Student: The target is the acyl carrier protein AcpXL from Pseudomonas.

Target sequence: MSASVTEICIESEVIKLLSGYFSTIQRKISRHSRLVEDLNLDSVDVVEIIMIVDEAFNVELPSHEVEAWRSVVDIIHSVEAARGA

Starting minibinder: MSKKEAKKLAKEIIELLKEMIEDIKFYEFDPDDENADAKAFEYVLENLYKVRKKKRKLRKEGLLEKSKEREIERLKKEYLREARELFKEINQ

Here is the predicted structure of the unmutated complex.
């Protein structure tokens, strides 16, 4: 039927965290933003984002899952899986 | 935990970060390995997770002195600078 309140909160919180990390970028971040092509992330940027997300949601994301991230929605799904598991 | 245990844990975190900074300077990779970047990524992330687990215990208890927290953050930034240099080498 509809997305749960928990799922909606995770998406908005992830986007908020990423927007804070990219505070000098004027471009809007959405669930469809691509990590490399749209946000120009390098490997260390991804490591920092993982640490920010893990702290905020009190999770520990596996490296193999993170290495497959292509867009913000992948981050959202990883957090959802870690919280739901 | 006691204040004594918290001070010991903070010192352990600082020493771990110092070891990580020295170790990453000597990290070896095979320049012909297609997966060298992924292996280094896992290496960096796993080490940072060790630090995070210890720091989380201190923060949860409210026992981390500001001077220790500043030193930990300084060392984390130093480690990340070394990590950026490593990835430059791998990807050049």
């Amino acid at each position: 039927m509809s997305a749960s309140v928990t799922e909606i909160c995770i998406e908005s919180e992830v986007i908020k965290l990423l927007s804070g990390y990219f505070s000098t970028i004027q471009r809007k971040i959405s669930r469809h933003s691509r990590l490399v092509e749209d946000l120009n992330l390098d490997s260390v940027d991804v490591v920092e984002i993982i640490m920010i997300v893990d702290e905020a949601f009190n999770v520990e994301l596996p490296s193999h899952e993170v290495e497959a991230w292509r867009s913000v929605v992948d981050i959202i799904h990883s957090v959802e899986a870690a919280r739901g598991a | 935990m006691s204040k004594k245990e918290a001070k010991k844990l903070a010192k352990e975190i600082i020493e771990l970060l110092k070891e990580m900074i020295e170790d990453i300077k000597f990290y070896e990779f095979d320049p012909d390995d297609e997966n060298a970047d992924a292996k280094a990524f896992e290496y960096v992330l796993e080490n940072l997770y060790k630090v995070r687990k210890k720091k989380r215990k201190l923060r949860k208890e409210g026992l981390l002195e500001k001077s220790k927290e500043r030193e930990i953050e300084r060392l984390k930034k130093e480690y990340l600078r070394e990590a950026r240099e490593l990835f430059k080498e791998i990807n050049q």

All structures and effects here come from computational prediction, and none has been measured.

What happens with R56Q, in the binder's second helix, where the arginine hydrogen-bonds to target N58?

Tutor: Predicted affinity rises, and this mutant becomes the running best. The glutamine only grazes target N58, so the contacts do not explain the gain.

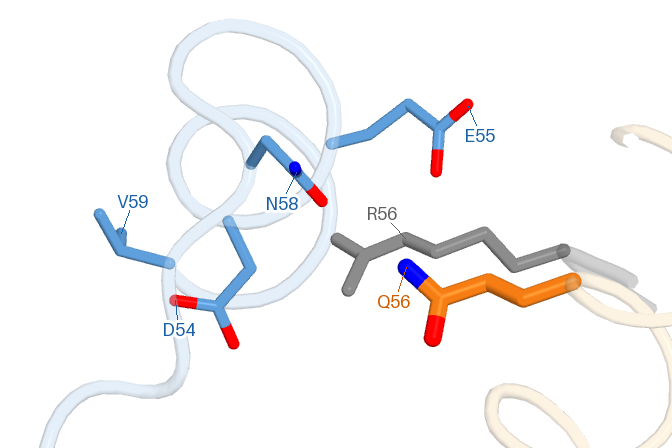
R56Q near target D54, E55, N58 and V59, with the old side chain gray, the new one orange and target residues blue. In every panel, a dashed line is a polar contact in that particular model; the text counts only contacts that most of the models share.

Student: Binder L80, in the third helix, rests against target V44 and E48. What does L80H do?

Tutor: It makes predicted affinity fall sharply. The histidine forms a hydrogen bond with target E48 but gives up the leucine's packing. That nonpolar contact is probably worth more than the new bond.

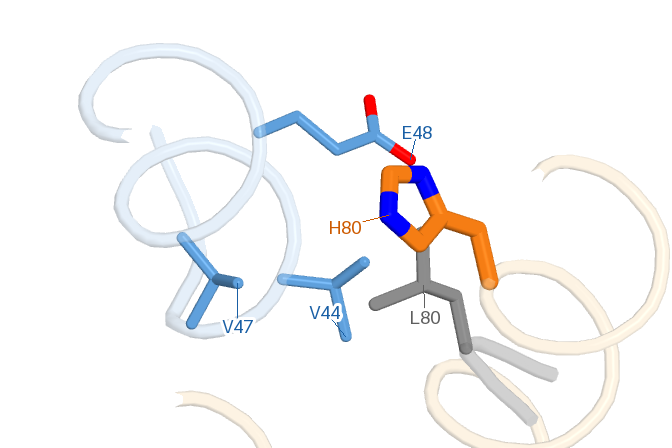
L80H beside target V44, V47 and E48.

Student: In the second helix, binder F41 lies against target V46, V47, I50, V66 and E67. How does F41N fare?

Tutor: Predicted affinity falls a long way. Asparagine just brushes target S43 and V47, and binder Y49 also loses its packing against target M51 and D54. A small polar side chain seems unable to cover this largely hydrophobic patch.

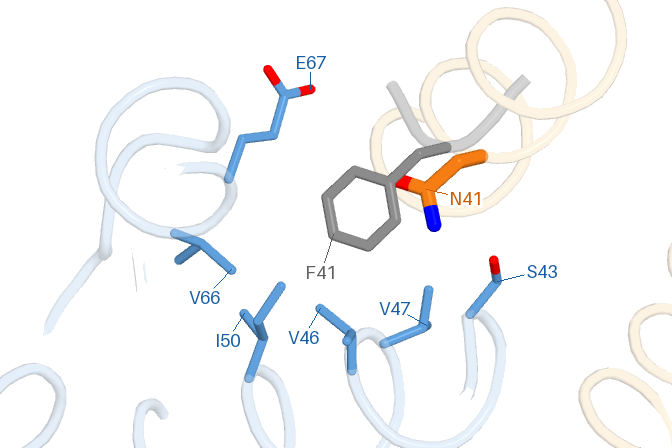
F41N with target S43, V46, V47, I50, V66 and E67.

Student: The binder's own V44, on the same helix, touches target V47. What about V44I?

Tutor: Predicted affinity is essentially unchanged, so the running best keeps valine. Isoleucine meets the same target residue, and its extra carbon apparently adds little.

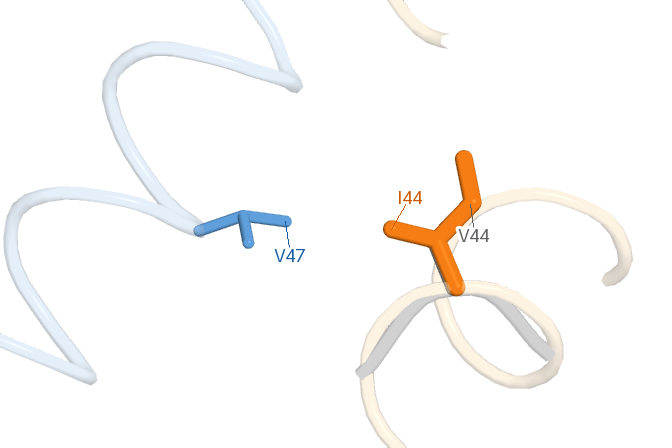
Binder replacement V44I next to target V47.

Student: Further along, binder Y49 contacts target M51, D54 and E60, with hydrogen bonds to D54 and the backbone of L61. What follows from Y49E?

Tutor: A fall in predicted affinity. The glutamate bonds to the backbone of target S63 instead, the binder shifts, and its F41 loses contact with target I50, V66 and E67. Removing the ring and bringing a negative charge to an acidic surface may both contribute.

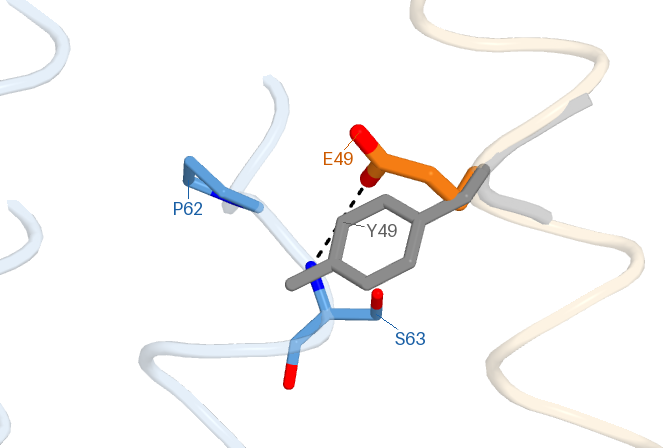
Y49E near target P62 and S63, with the old binder laid onto the new pose.

Student: Back at binder L80, which sits against target V44 and E48, how does L80R compare with the running best?

Tutor: Predicted affinity falls steeply. Arginine still touches both target residues and adds a salt bridge to E48, so the contacts alone do not account for it. Taken with histidine, it suggests that partly burying a polar group here costs more than pairing with target E48 repays.

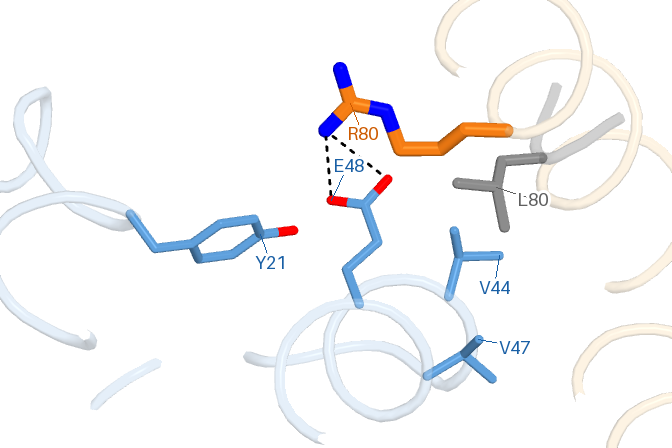
L80R among target Y21, V44, V47 and E48.

Student: Binder R52, in the second helix, leans on target M51 and D54 and hydrogen-bonds to the backbones of D54 and V59. What is the effect of R52A?

Tutor: Predicted affinity falls. Alanine makes no lasting contact with the target, presumably because it has neither the reach nor the side-chain hydrogen-bond donors. A salt bridge appears between binder K55 and target E55, but binder E69 and E73 also come near that negative charge.

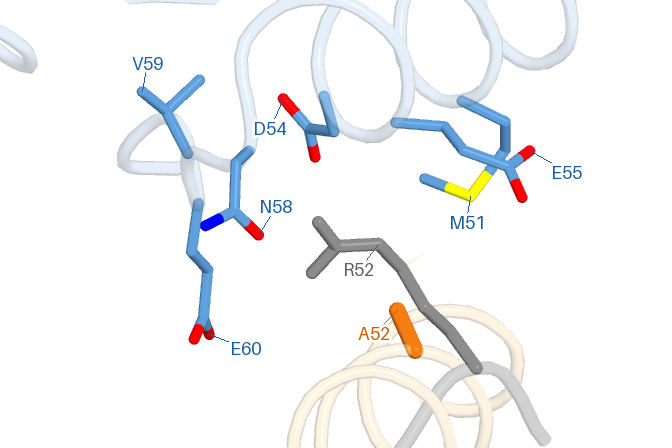
R52A with target M51, D54, N58 and V59.

Student: Its neighbor, binder K53, only skims target E60. Does K53R change anything?

Tutor: Yes, predicted affinity rises, and K53R joins R56Q in the running best. The arginine forms a salt bridge with target E60. Since the charge is the same as before, the gain probably comes from the longer reach and broad guanidinium group, which pairs well with a carboxylate.

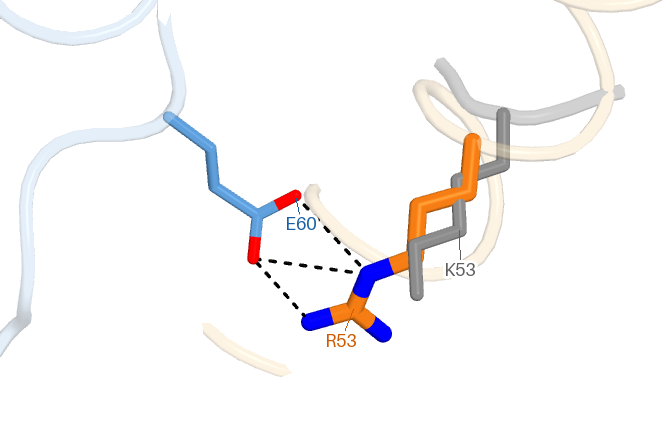
K53R beside target E60.

Student: Binder L45, also in the second helix, nestles against target I50 and S63. How does the L45Y mutant do?

Tutor: Its predicted affinity falls far below that of the running best. Tyrosine keeps those contacts and adds a hydrogen bond to the backbone of target L61, so no lost contact explains the result. The rigid ring may simply be too bulky for the space.

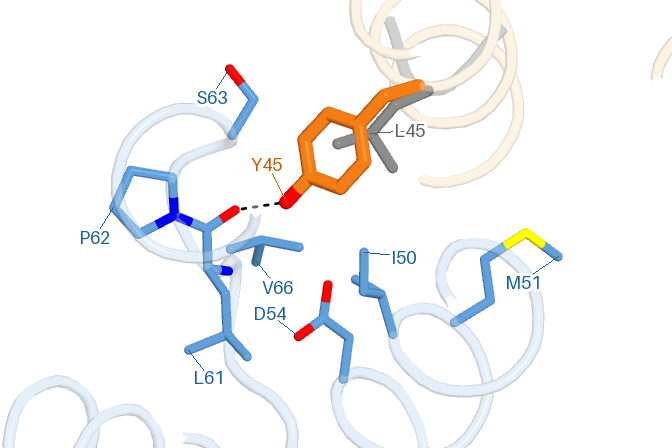
L45Y with target I50, L61, S63 and nearby residues.

Student: And L45M, replacing that same leucine against target I50 and S63?

Tutor: Predicted affinity falls, though by less than with tyrosine. Methionine keeps target I50 and trades S63 for V47. Both results suggest that leucine's compact, branched shape matters as well as its hydrophobicity.

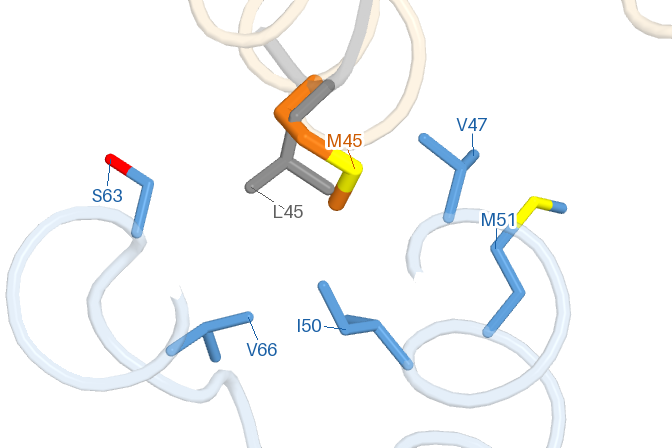
L45M with target V47, I50, M51, S63 and V66.

Student: One turn along the helix, binder L48 packs against target M51. What does L48V bring?

Tutor: Here predicted affinity falls. Valine still reaches target M51, but binder Y49 loses its own contact with that methionine and its hydrogen bond to target D54, while binder R52 picks up contacts. The shorter side chain probably fills the space less well.

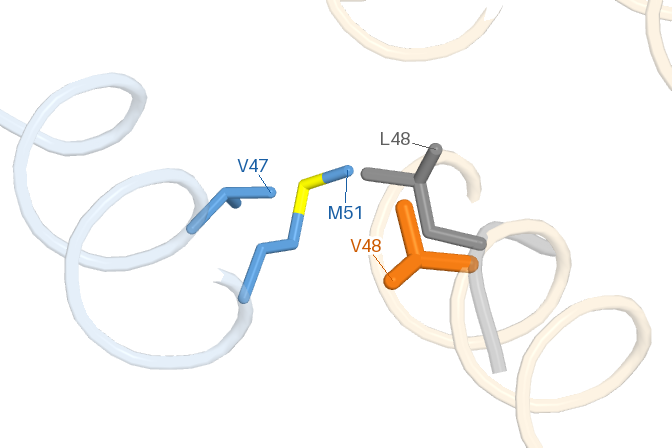
L48V next to target V47 and M51.

Student: What if that leucine on target M51 becomes alanine, L48A?

Tutor: Then predicted affinity falls heavily. Alanine also touches target M51, while binder F41 and E42 stop packing against target E67. The trend from leucine through valine to alanine suggests that this position needs enough nonpolar bulk to cover the methionine.

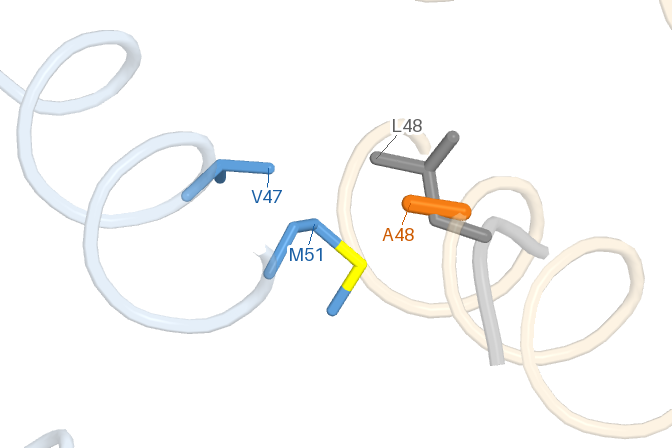
L48A next to target V47 and M51.

Student: In the running best, binder R52 lies along target D54 and bonds to the backbones of D54 and V59. What happens with R52K?

Tutor: Predicted affinity falls with this replacement. Lysine packs against target M51 and D54 and keeps the backbone bond to V59, but loses the one to D54. Charge alone appears insufficient: arginine can donate hydrogen bonds across a wider span than lysine, and alanine's side chain offers none.

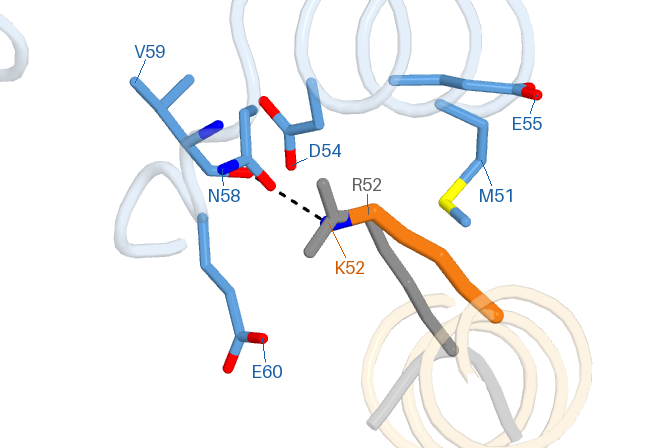
R52K with target M51, D54, N58 and V59.

Student: Binder E42, in the second helix, touches target E67, with their negative charges close together. How does E42L turn out?

Tutor: Predicted affinity rises, and the running best now carries E42L/K53R/R56Q. Leucine still lies against target E67, so the likely benefit is keeping the contact without the repulsion. Other contacts rearrange too: binder R52 gains a salt bridge to target D54 and a hydrogen bond to N58, while binder Y49 loses its bond to target D54.

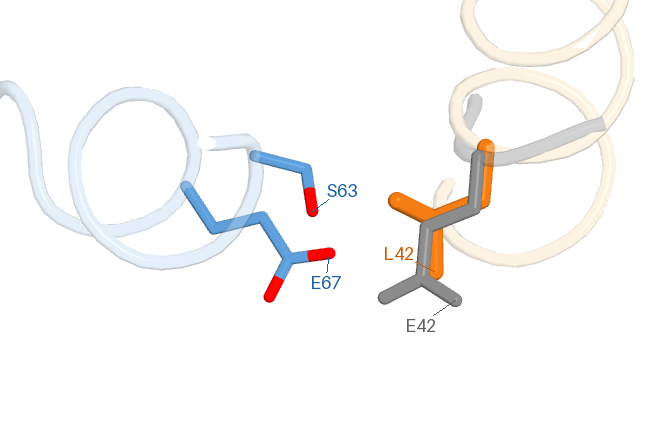
E42L near target S63 and E67.

Student: Earlier in that helix, binder D37 hydrogen-bonds to target S43. What about D37E?

Tutor: Predicted affinity holds about level, and aspartate stays. Glutamate makes the same bond to target S43, so either length seems to serve, despite some reshuffling of contacts elsewhere.

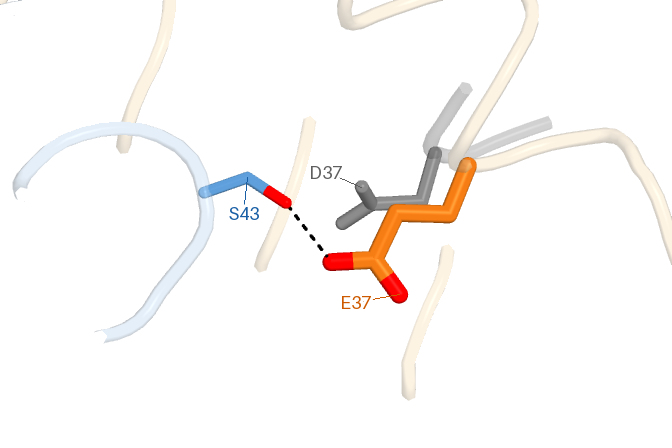
D37E beside target S43.

Student: Binder Y49 now rests on target I50, M51 and E60 and bonds to the backbone of L61. What does Y49D do?

Tutor: There is a large fall in predicted affinity. Aspartate loses those interactions and puts its charge close to target D54 and E60. As with glutamate, the likely trouble is an acid in an acidic neighborhood, with nothing to replace the ring's packing.

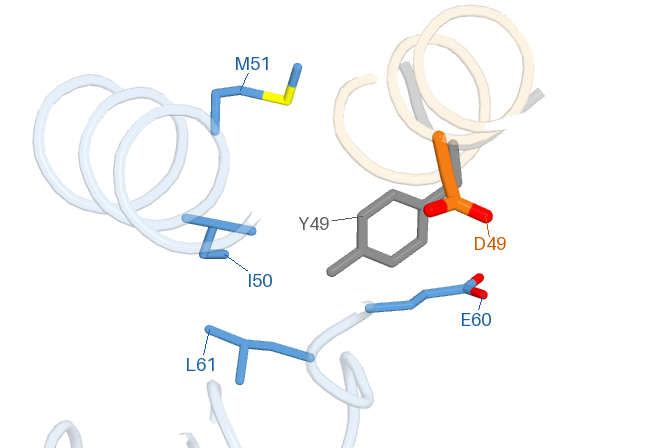
Y49D with target I50, M51, E60 and L61.

Student: Binder E89, in the third helix, has no consistent contact with the target. How does E89K compare?

Tutor: Predicted affinity hardly moves, so the replacement is not kept. Lysine makes no stable contact either. Even against an acidic target, added positive charge seems to do little this far from the interface.

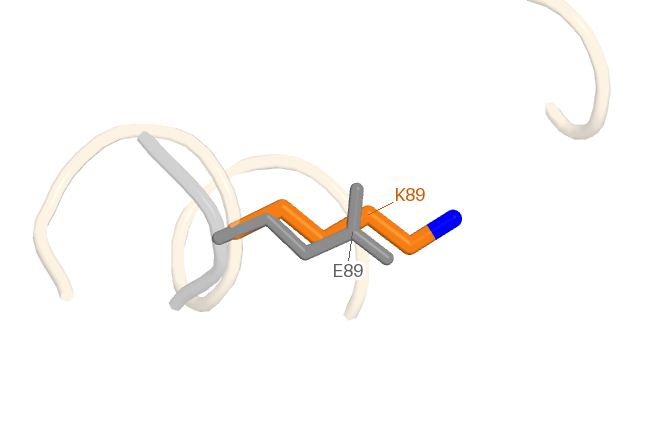
E89K, with no target residue close enough to be drawn.

Student: Binder F41 currently covers target S43, V46, V47 and V66. What comes of F41M?

Tutor: Predicted affinity falls sharply. Methionine retains target S43, V46 and V66 but loses V47. Together with the asparagine result, this suggests that the patch favors a broad aromatic ring, which even a flexible hydrophobic chain replaces poorly.

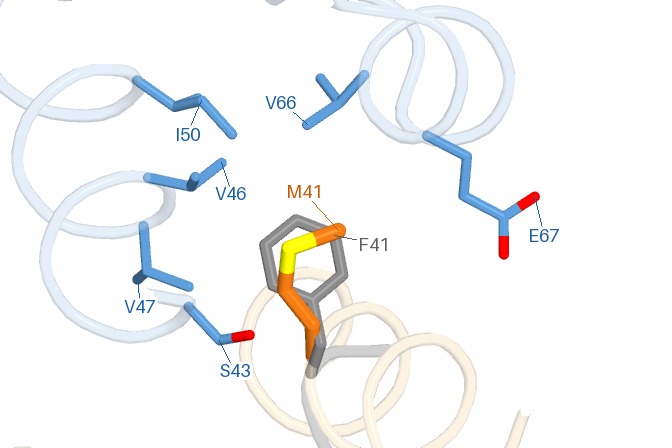
F41M with target S43, V46, V47, I50, V66 and E67.

Student: Which design comes out best overall?

Tutor: The E42L/K53R/R56Q mutant, whose predicted affinity is far above that of the starting design.

Final sequence: MSKKEAKKLAKEIIELLKEMIEDIKFYEFDPDDENADAKAFLYVLENLYKVRRKKQKLRKEGLLEKSKEREIERLKKEYLREARELFKEINQ

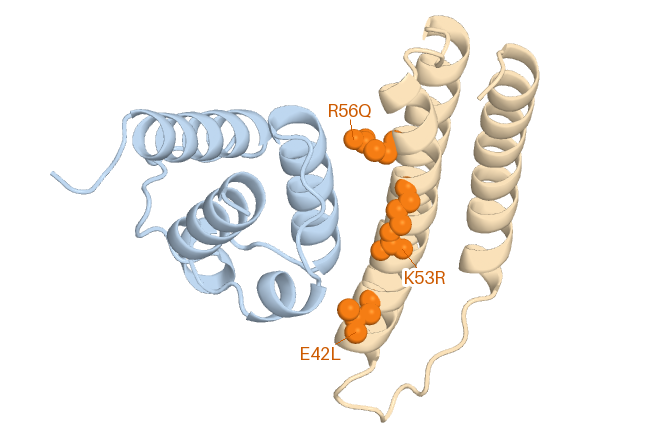
The final complex, with the target pale blue, the binder pale orange and the side chains of E42L/K53R/R56Q as orange spheres.

Student: So what does this target want from a binder?

Tutor: The predictions favor a closely fitted hydrophobic center, supplied mostly by the binder's second helix. That means an aromatic F41 over target V46, V47 and V66, a leucine at 45 against target I50, and another at 48 on target M51. Binder Y49 adds ring packing and a hydrogen bond to the backbone of target L61. From the third helix, a nonpolar L80 is preferred, even beside target E48.

Around that center, they favor arginines that reach the target's acids: binder R52 at target D54 and E60, and binder R53 at target E60. Lysine does less well at both positions. Binder R84 bridges to target D42, D45 and E48, though no mutant tests its importance. Leucine is preferred to glutamate at binder position 42, facing target E67, and glutamine to arginine at binder position 56, so positive charge is not favored everywhere. Binder positions 37 and 44 tolerate a slightly larger relative, and 89 tolerates a charge reversal.

The predictions argue against acids at binder position 49, polar side chains at 41 or 80, smaller ones at 48 or 52, and changes of shape at 41 or 45. At binder positions 45 and 80, a new hydrogen bond or salt bridge is not expected to make up for losing a well-fitted leucine.